The site on this chitin-binding type-3 domain-containing protein from Pseudomonadota posed a problem of mixed chemistry. Its strands displayed aromatic and aliphatic side chains among basic ones, while the adjoining loops were rich in glutamate. A binder had to cover the greasy surfaces without burying polar groups unpaired.

Target sequence: MNLEELIAKTCVIGVSYFDTNGELMKQTQFAGQVLKVDAELGITVQLRHTDTSVQQADFIVPPNLDAWFKAPPGHYKHAPSGVDMENPDYLVTWNVYRTQENKPEGQHEWWEWVPNTERPQVGQDAGAG

Starting antibody Fv: VH: QVQLVQSGAEVKKPGASVKVSCKASGYTFTKYIINWVRQATGQGLEWMGWMYSGLDYTGYAQKFQGRVTMTRNTSISTAYMELSSLRSEDTAVYYCARAPARGPYDLTNGFDVWGQGTTVTVSS VL: QSVLTQPPSVSAAPGQKVTISCSGSSSDFRYDDVYWYQQLPGTAPKLLIYSNDKRPSGIPDRFSGSKSGTSATLGITGLQTGDEADYYCGTSDIVLQGDPVFGGGTKLTVL

Modelled complex:
Amino acid sequence: MNLEELIAKTCVIGVSYFDTNGELMKQTQFAGQVLKVDAELGITVQLRHTDTSVQQADFIVPPNLDAWFKAPPGHYKHAPSGVDMENPDYLVTWNVYRTQENKPEGQHEWWEWVPNTERPQVGQDAGAG
Amino acid sequence: QVQLVQSGAEVKKPGASVKVSCKASGYTFTKYIINWVRQATGQGLEWMGWMYSGLDYTGYAQKFQGRVTMTRNTSISTAYMELSSLRSEDTAVYYCARAPARGPYDLTNGFDVWGQGTTVTVSS
Amino acid sequence: QSVLTQPPSVSAAPGQKVTISCSGSSSDFRYDDVYWYQQLPGTAPKLLIYSNDKRPSGIPDRFSGSKSGTSATLGITGLQTGDEADYYCGTSDIVLQGDPVFGGGTKLTVL
Repeated sequence: MNLEELIAKTCVIGVSYFDTNGELMKQTQFAGQVLKVDAELGITVQLRHTDTSVQQADFIVPPNLDAWFKAPPGHYKHAPSGVDMENPDYLVTWNVYRTQENKPEGQHEWWEWVPNTERPQVGQDAGAG
Repeated sequence: QVQLVQSGAEVKKPGASVKVSCKASGYTFTKYIINWVRQATGQGLEWMGWMYSGLDYTGYAQKFQGRVTMTRNTSISTAYMELSSLRSEDTAVYYCARAPARGPYDLTNGFDVWGQGTTVTVSS
Repeated sequence: QSVLTQPPSVSAAPGQKVTISCSGSSSDFRYDDVYWYQQLPGTAPKLLIYSNDKRPSGIPDRFSGSKSGTSATLGITGLQTGDEADYYCGTSDIVLQGDPVFGGGTKLTVL
């Protein structure tokens, strides 16, 4: 599979955020459709929310296909996240770590995105792995 | 030294368009993101949008979607912001500001260099 | 998307300490980095603090930042008359990849 094959495909995205100690801080879910792909900028997803009055910016994930799995047929719902998608093409999961490094300017902190390469388990939450 | 130099003040009538330029020097223009921020007299800062200087990739604030266009000319290290269908409430100082590029999924409000500002006055 | 609330003004005498708060309306604010800008009268904003508590080169250590939960704080010690300015906090929503937003600003008067 190459990046261009994702264009127009639908997905449910799961993101887990971890602190500097490796402890889980937050999990989020989104549903959407791939708008465009770029090997440097990433994969841009137009988000869909069940409440049409909610405005969501496009969401970008890194261009690493190891996080992408064909979704089993089904109805993926998670009301708190506004996810309600019938038969998405893919499930996508990312683990995001708060990391630190010392730089000449001082201690620097950022978020590092790591693909979750284990096939997600289908449940109430999309992207549960 | 890193510098952003903007075009001069503009006076416009309602319904017109304005295009502000922002010329970068002292750094590799295509490796950064240019943001546009405006400020009405006596008011706070309002983010308008961003543009990746190295690729044709932009994001606009919803309030300005459909009225703003951000472009660049990489051969002269210059960014542009065009705002159309001007109204009196668009009277403001318009700033360009660069952000360090850490990737589109880690964009933050870290505008480390600002232009001097361009005053745009919209009056009938 | 978070709304950033700052006090509209603060004041203190030369040599004193002042703090300026920035509160995020969303619980996701706790995951976002906070930036602080100084705007001297008639000038463009200047980055004062990045990533919650880091100073760019050239910013004196009497300026400090901190963040806890849904609140961030800019601290200024040894106040000088030249510190009289508007101060803005800024952030973006890392969880939703939301747009950059600014607080309403705080006018610091040095009396």

All structures and outcomes described here were computed, and none came from an experiment. Binder residues carry H: or L: for the heavy or light chain and are numbered sequentially along each, while target residues have no prefix.

In the starting model, which was the first working design, the heavy chain lay against Leu41 and the stretch from Ile60 to Pro62. The light chain covered Tyr17, Phe30 and Trp111 and formed salt bridges with Lys26 and Arg98.

## Variant 1

H:Tyr57His + H:Gly103Arg was expected to raise affinity for the target. In CDR-H2, the smaller histidine stayed against Lys36 and Leu41 but gave up the tyrosine's Ile60 contact and hydrogen bond to Thr44. In CDR-H3, arginine only grazed Glu40, where glycine had made no lasting contact.

Meanwhile H:Pro100, H:Asn109 and L:Tyr50 settled onto Trp110, so the benefit may have been indirect. Both mutations were carried forward.

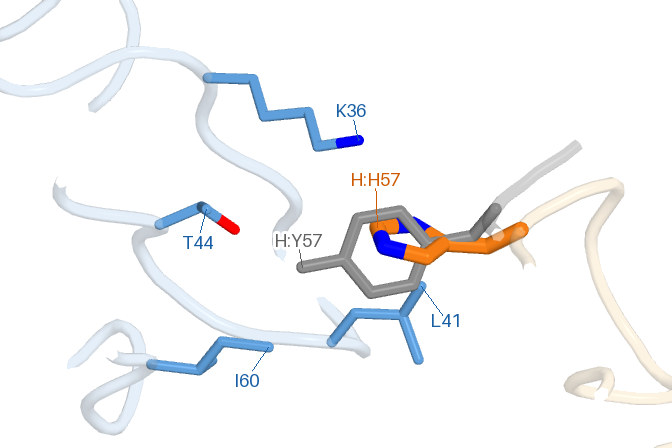
H:Tyr57His, with the old side chain gray, the new one orange, and target Lys36, Leu41, Thr44 and Ile60 blue. Only one of the repeated predictions is pictured each time, with dashes for its possible hydrogen bonds; only those that persist from model to model count as bonds in the text.

## Variant 2

There was reason to expect that H:Thr108Glu + L:Tyr50Leu made binding neither stronger nor weaker. The CDR-H3 glutamate leaned on Trp110 more than threonine had, while the framework leucine nearly lost that ring. The contacts of H:Asn109 with Trp110 and H:Pro104 with Leu41 also lapsed. Gains and losses may have cancelled, and the working design stood.

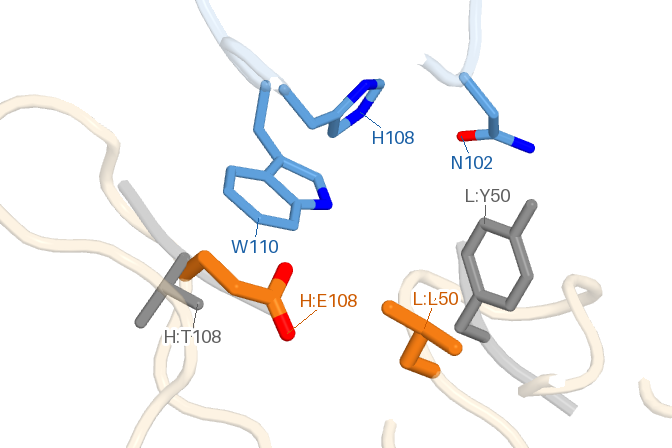
L:Tyr50Leu + H:Thr108Glu beside target Asn102, His108 and Trp110.

## Variant 3

Where H:Pro100Glu + H:Tyr105Trp was made in CDR-H3, predicted affinity was preserved. Glutamate traded proline's Trp110 contact for a salt bridge to Lys103 and a hydrogen bond to His108. Tryptophan extended the tyrosine's footprint to Gly42 and Pro63 but lost a backbone hydrogen bond to Trp113.

The binder shifted, pairing L:Lys54 with Glu109 and drawing H:Asn109 and L:Tyr50 off Trp110. Neither mutation was kept.

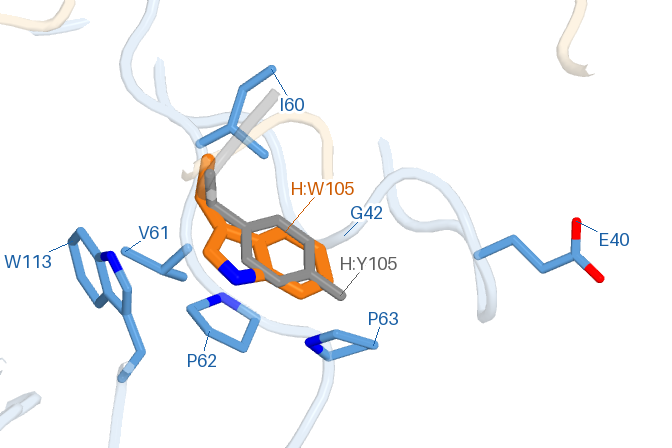
H:Tyr105Trp with target Gly42, Ile60, Pro62, Pro63 and Trp113.

## Variant 4

In silico, H:Asn109Pro + L:Asp28Gly did not appreciably alter affinity. The CDR-H3 proline rested on Trp110 as asparagine had, while glycine in CDR-L1 removed the salt bridge to Lys26. That ion pair may have been worth little, as is common where water competes for the charges. The working design was unchanged.

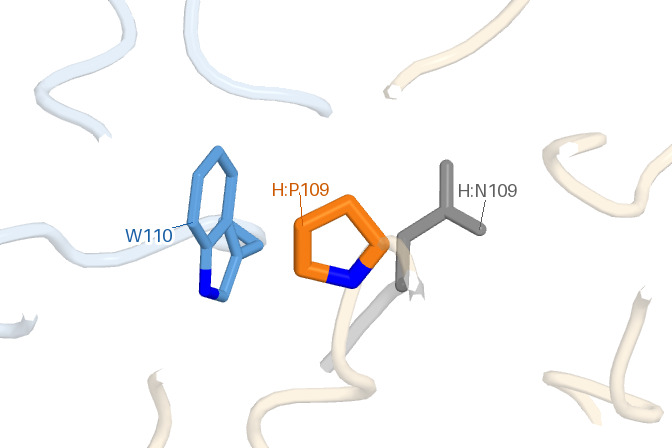
H:Asn109Pro next to target Trp110.

## Variant 5

The modelled affinity of H:Tyr105Phe + L:Ser51Leu came out behind that of the working design. Phenylalanine kept the tyrosine's contacts and added Leu41, Gly42 and Pro63, and the CDR-L2 leucine covered Trp110, which serine had only brushed.

However, H:Asp106 came close to the like-charged Glu109, and L:Val95 lost its packing against Tyr17. These costs possibly outweighed the added packing and new hydrogen bonds elsewhere. The pair was dropped.

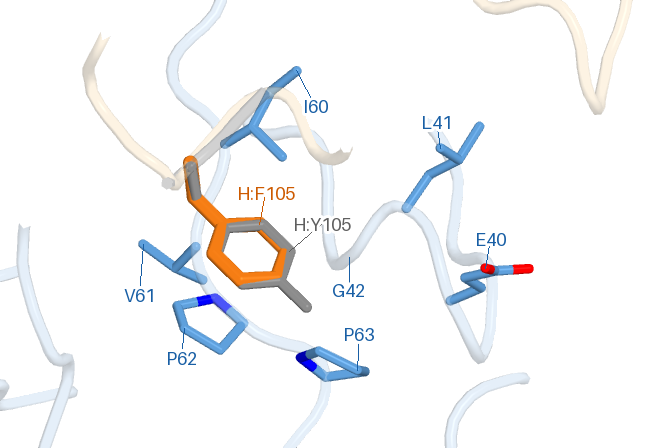
H:Tyr105Phe among target Leu41, Gly42, Ile60, Val61, Pro62 and Pro63.

## Variant 6

The model suggested that H:His57Met + L:Tyr50Ile hindered recognition of the target. Methionine held Leu41 but lost the histidine's contact with Lys36, and isoleucine replaced tyrosine against Trp110. A polar ring may suit the lysine's surroundings better than methionine does, although the effects could not be separated. Neither mutation was retained.

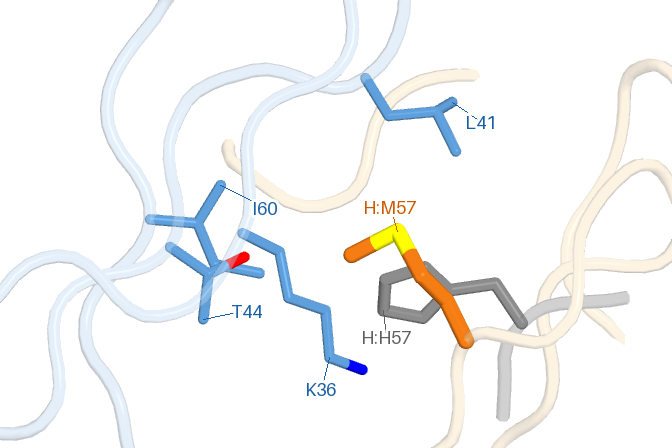
H:His57Met near target Lys36, Leu41, Thr44 and Ile60.

## Variant 7

H:Leu107Ile + L:Val95Leu was expected to leave affinity intact. The CDR-H3 isoleucine reached Trp111, where leucine had lacked a stable partner. In CDR-L3, the longer leucine exchanged Thr28 for Lys26 and stayed on Tyr17, but lost the backbone hydrogen bond to it. The L:Asp28 salt bridge also broke. This apparently even trade was not adopted.

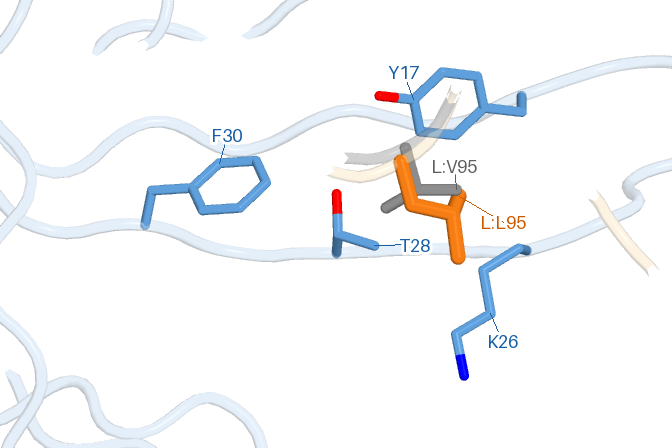
L:Val95Leu with target Tyr17, Lys26, Thr28 and Phe30.

## Variant 8

There was reason to expect no real change in binding from H:Tyr52Trp + L:Leu96Tyr. The CDR-H2 tryptophan still met Leu41 and the CDR-L3 tyrosine still met Phe30, while H:Pro100 left Trp110. The larger side chains found no new partners, and the working design stayed as it was.

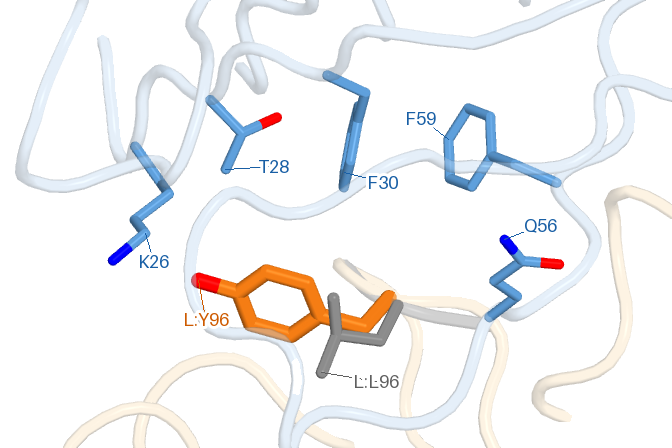
L:Leu96Tyr beside target Thr28, Phe30 and Phe59.

## Variant 9

Where H:Tyr105Trp + H:Leu107Pro was made, predicted affinity climbed. The indole spread over Leu41, Gly42 and Pro63 as well as the tyrosine's partners, Ile60, Val61, Pro62 and Trp113. Proline gained a contact with Trp111. As the binder shifted, H:Asp106 took over hydrogen bonding to Trp113 from H:105, and L:Lys54 paired with Glu109, though some Trp110 packing was lost.

The same tryptophan had brought no net gain in variant 3. Proline may therefore have helped by stiffening CDR-H3 against Trp111, or the earlier glutamate may have masked a benefit. Both mutations entered the working design.

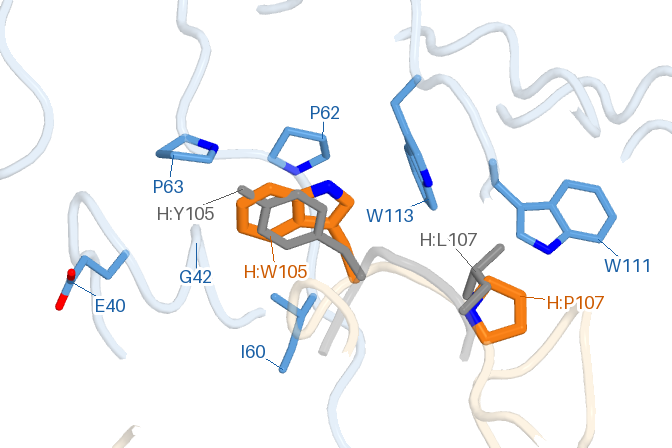
H:Tyr105Trp + H:Leu107Pro with target Gly42, Ile60, Pro62, Pro63, Trp111 and Trp113.

## Variant 10

In silico, H:Asp106Asn + L:Leu96Arg raised affinity. Asparagine kept the hydrogen bond to Trp113, added others to Glu109 and the Trp111 backbone, and nestled against Trp111. Unlike a carboxylate, its amide can donate hydrogen bonds and carries no charge to repel glutamate.

The binder moved again, and H:Arg102 and H:Arg103 bonded to His108 and Glu109 while the L:Lys54 salt bridge lapsed. L:Arg96 merely skimmed Phe59 and the leucine's former partner Phe30, making asparagine the likelier, though unproven, contributor. Both were carried forward.

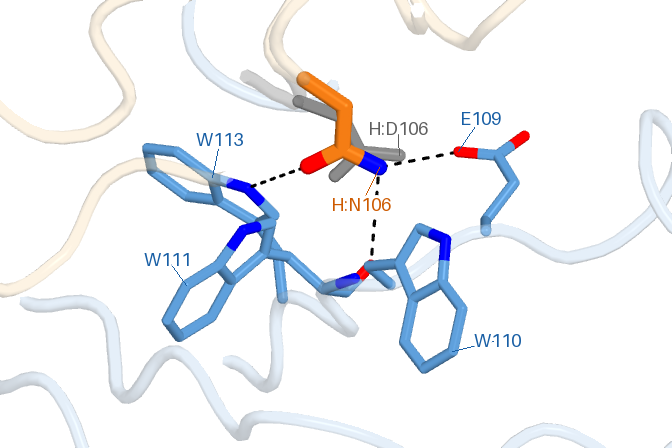
H:Asp106Asn among target Glu109, Trp110, Trp111 and Trp113.

## Variant 11

The computed affinity of H:Asn106Glu + L:Pro56Ala came out far behind that of the working design. Glutamate lost all of the asparagine's hydrogen bonds, and the H:Arg103 backbone released Glu109. The CDR-L2 alanine gave up only a glancing contact with Glu105. A longer, negative side chain beside Glu109 seemed the main fault, and the pair was discarded.

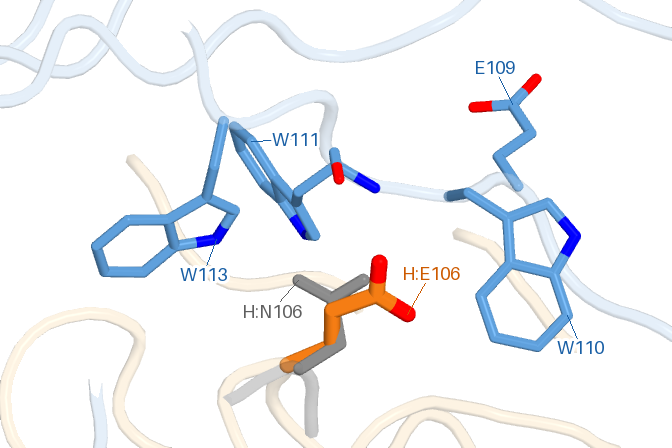
H:Asn106Glu with target Glu109, Trp110, Trp111 and Trp113.

## Variant 12

The model suggested that H:Asn106Ser + L:Lys54Asn weakened recognition. Serine hardly reached Glu109, Trp111 or Trp113, and was probably too short to bridge them as the amide had. In CDR-L2, asparagine lost the lysine's packing against Glu101 and Trp110. A new salt bridge from H:Arg103 to Glu109 evidently did not compensate, and neither mutation was kept.

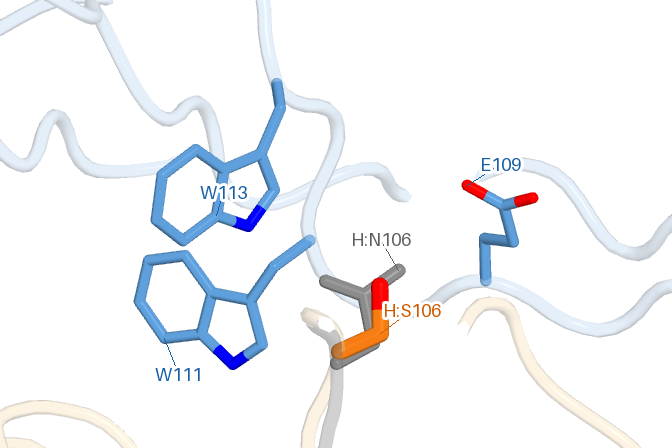
H:Asn106Ser near target Glu109, Trp111 and Trp113.

## Variant 13

L:Asp33Gly + L:Val95Thr was expected to lower affinity sharply. Glycine in CDR-L1 erased the salt bridge to Arg98. Threonine, similar in shape to valine but polar, remained against Tyr17 and Lys26 without the backbone hydrogen bond to Tyr17. L:Ser51 also lost its hydrogen bond to Trp110. Either mutation could have loosened the light chain's hold, and both were dropped.

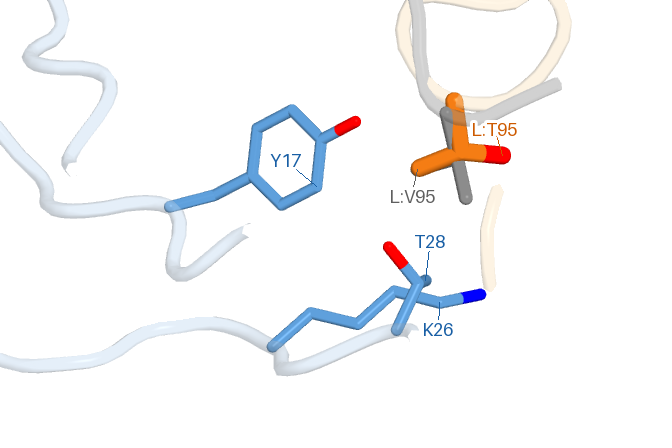
L:Val95Thr beside target Tyr17, Lys26 and Thr28.

## Variant 14

There was reason to expect that H:Pro104Asn + L:Tyr50Leu left binding about as strong. The CDR-H3 asparagine retained proline's contacts with Leu41 and Ile60 and added a hydrogen bond to the Leu41 backbone. Leucine, lacking the tyrosine's hydroxyl and ring, lost a hydrogen bond to Glu101 and most contact with Glu105. The changes plausibly offset each other, and the working design stood.

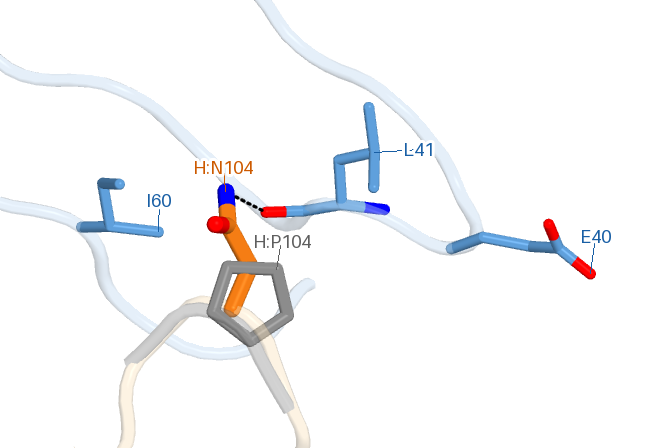
H:Pro104Asn with target Glu40, Leu41 and Ile60.

## Variant 15

Where H:Asn106Tyr + L:Val95Phe was made, predicted affinity slipped. Tyrosine still bonded to Glu109 but no longer to Trp113 or the Trp111 backbone, and H:Arg102 let go of His108 and Glu109. Phenylalanine preserved the valine's contacts and added Thr28, so suspicion fell mainly on the bulky ring at H:106. The pair was not retained.

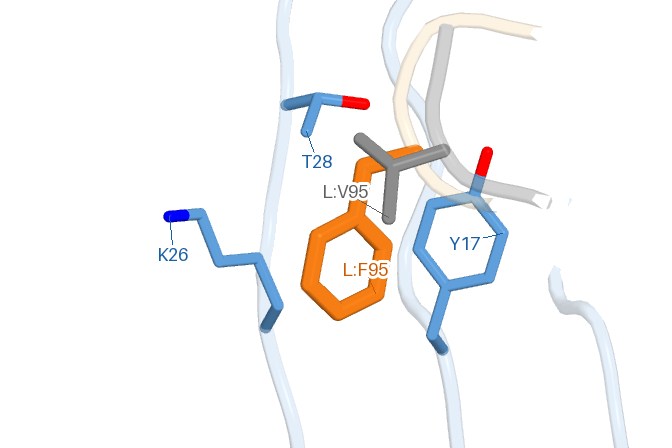
L:Val95Phe near target Tyr17, Lys26 and Thr28.

## Variant 16

In silico, L:Asp28Glu + L:Ser51Arg left affinity much the same. Glutamate touched Lys26 without the aspartate's salt bridge. Arginine stayed against Trp110 but exchanged serine's hydrogen bond there for one to the Thr99 backbone. It also lay against Arg98, where repulsion may have cancelled the extra contact. Neither mutation was adopted.

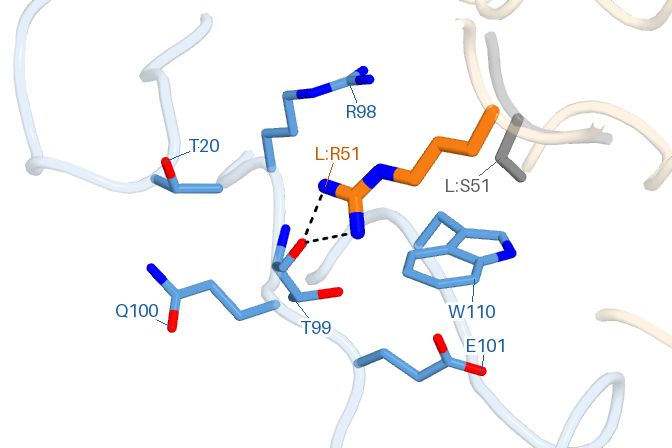
L:Ser51Arg with target Arg98, Thr99, Glu101 and Trp110.

## The resulting design

Variant 10 was the best overall, with predicted binding far better than that of the start. It carried H:Tyr57His + H:Gly103Arg + H:Tyr105Trp + H:Asp106Asn + H:Leu107Pro + L:Leu96Arg, and its interface was modelled with confidence.

Final sequence: VH: QVQLVQSGAEVKKPGASVKVSCKASGYTFTKYIINWVRQATGQGLEWMGWMYSGLDHTGYAQKFQGRVTMTRNTSISTAYMELSSLRSEDTAVYYCARAPARRPWNPTNGFDVWGQGTTVTVSS VL: QSVLTQPPSVSAAPGQKVTISCSGSSSDFRYDDVYWYQQLPGTAPKLLIYSNDKRPSGIPDRFSGSKSGTSATLGITGLQTGDEADYYCGTSDIVRQGDPVFGGGTKLTVL

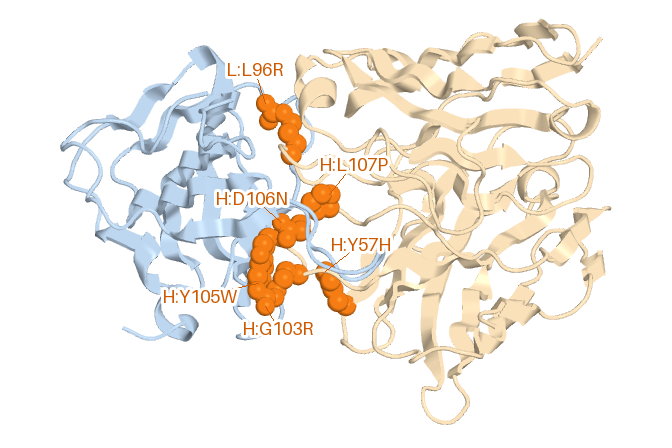
The whole final complex, with the target pale blue, the binder pale orange and side chains that differ from the start as orange spheres.

## What the target wanted

The predictions favored a CDR-H3 that combined broad packing with precise hydrogen bonding. This meant tryptophan at H:105, over Gly42, Ile60 to Pro63 and Trp113, together with proline at H:107 against Trp111. Between them, H:106 did best as a compact neutral amide linking Glu109, Trp113 and the Trp111 backbone. Designs with an acid, serine or tyrosine there fared worse.

Around this core, the predictions favored histidine at H:57 beside Leu41, aspartate at L:33 facing Arg98, and a nonpolar residue at L:95 against Tyr17. Losing the last two together was very costly. The salt bridge from L:28 appeared dispensable, and larger rings at H:52 and L:96 offered nothing. Because mutations came in pairs, these assignments remained inferences. The main things to avoid appeared to be negative charge beside Glu109 and extra packing bought at the expense of the hydrogen bonds around H:106.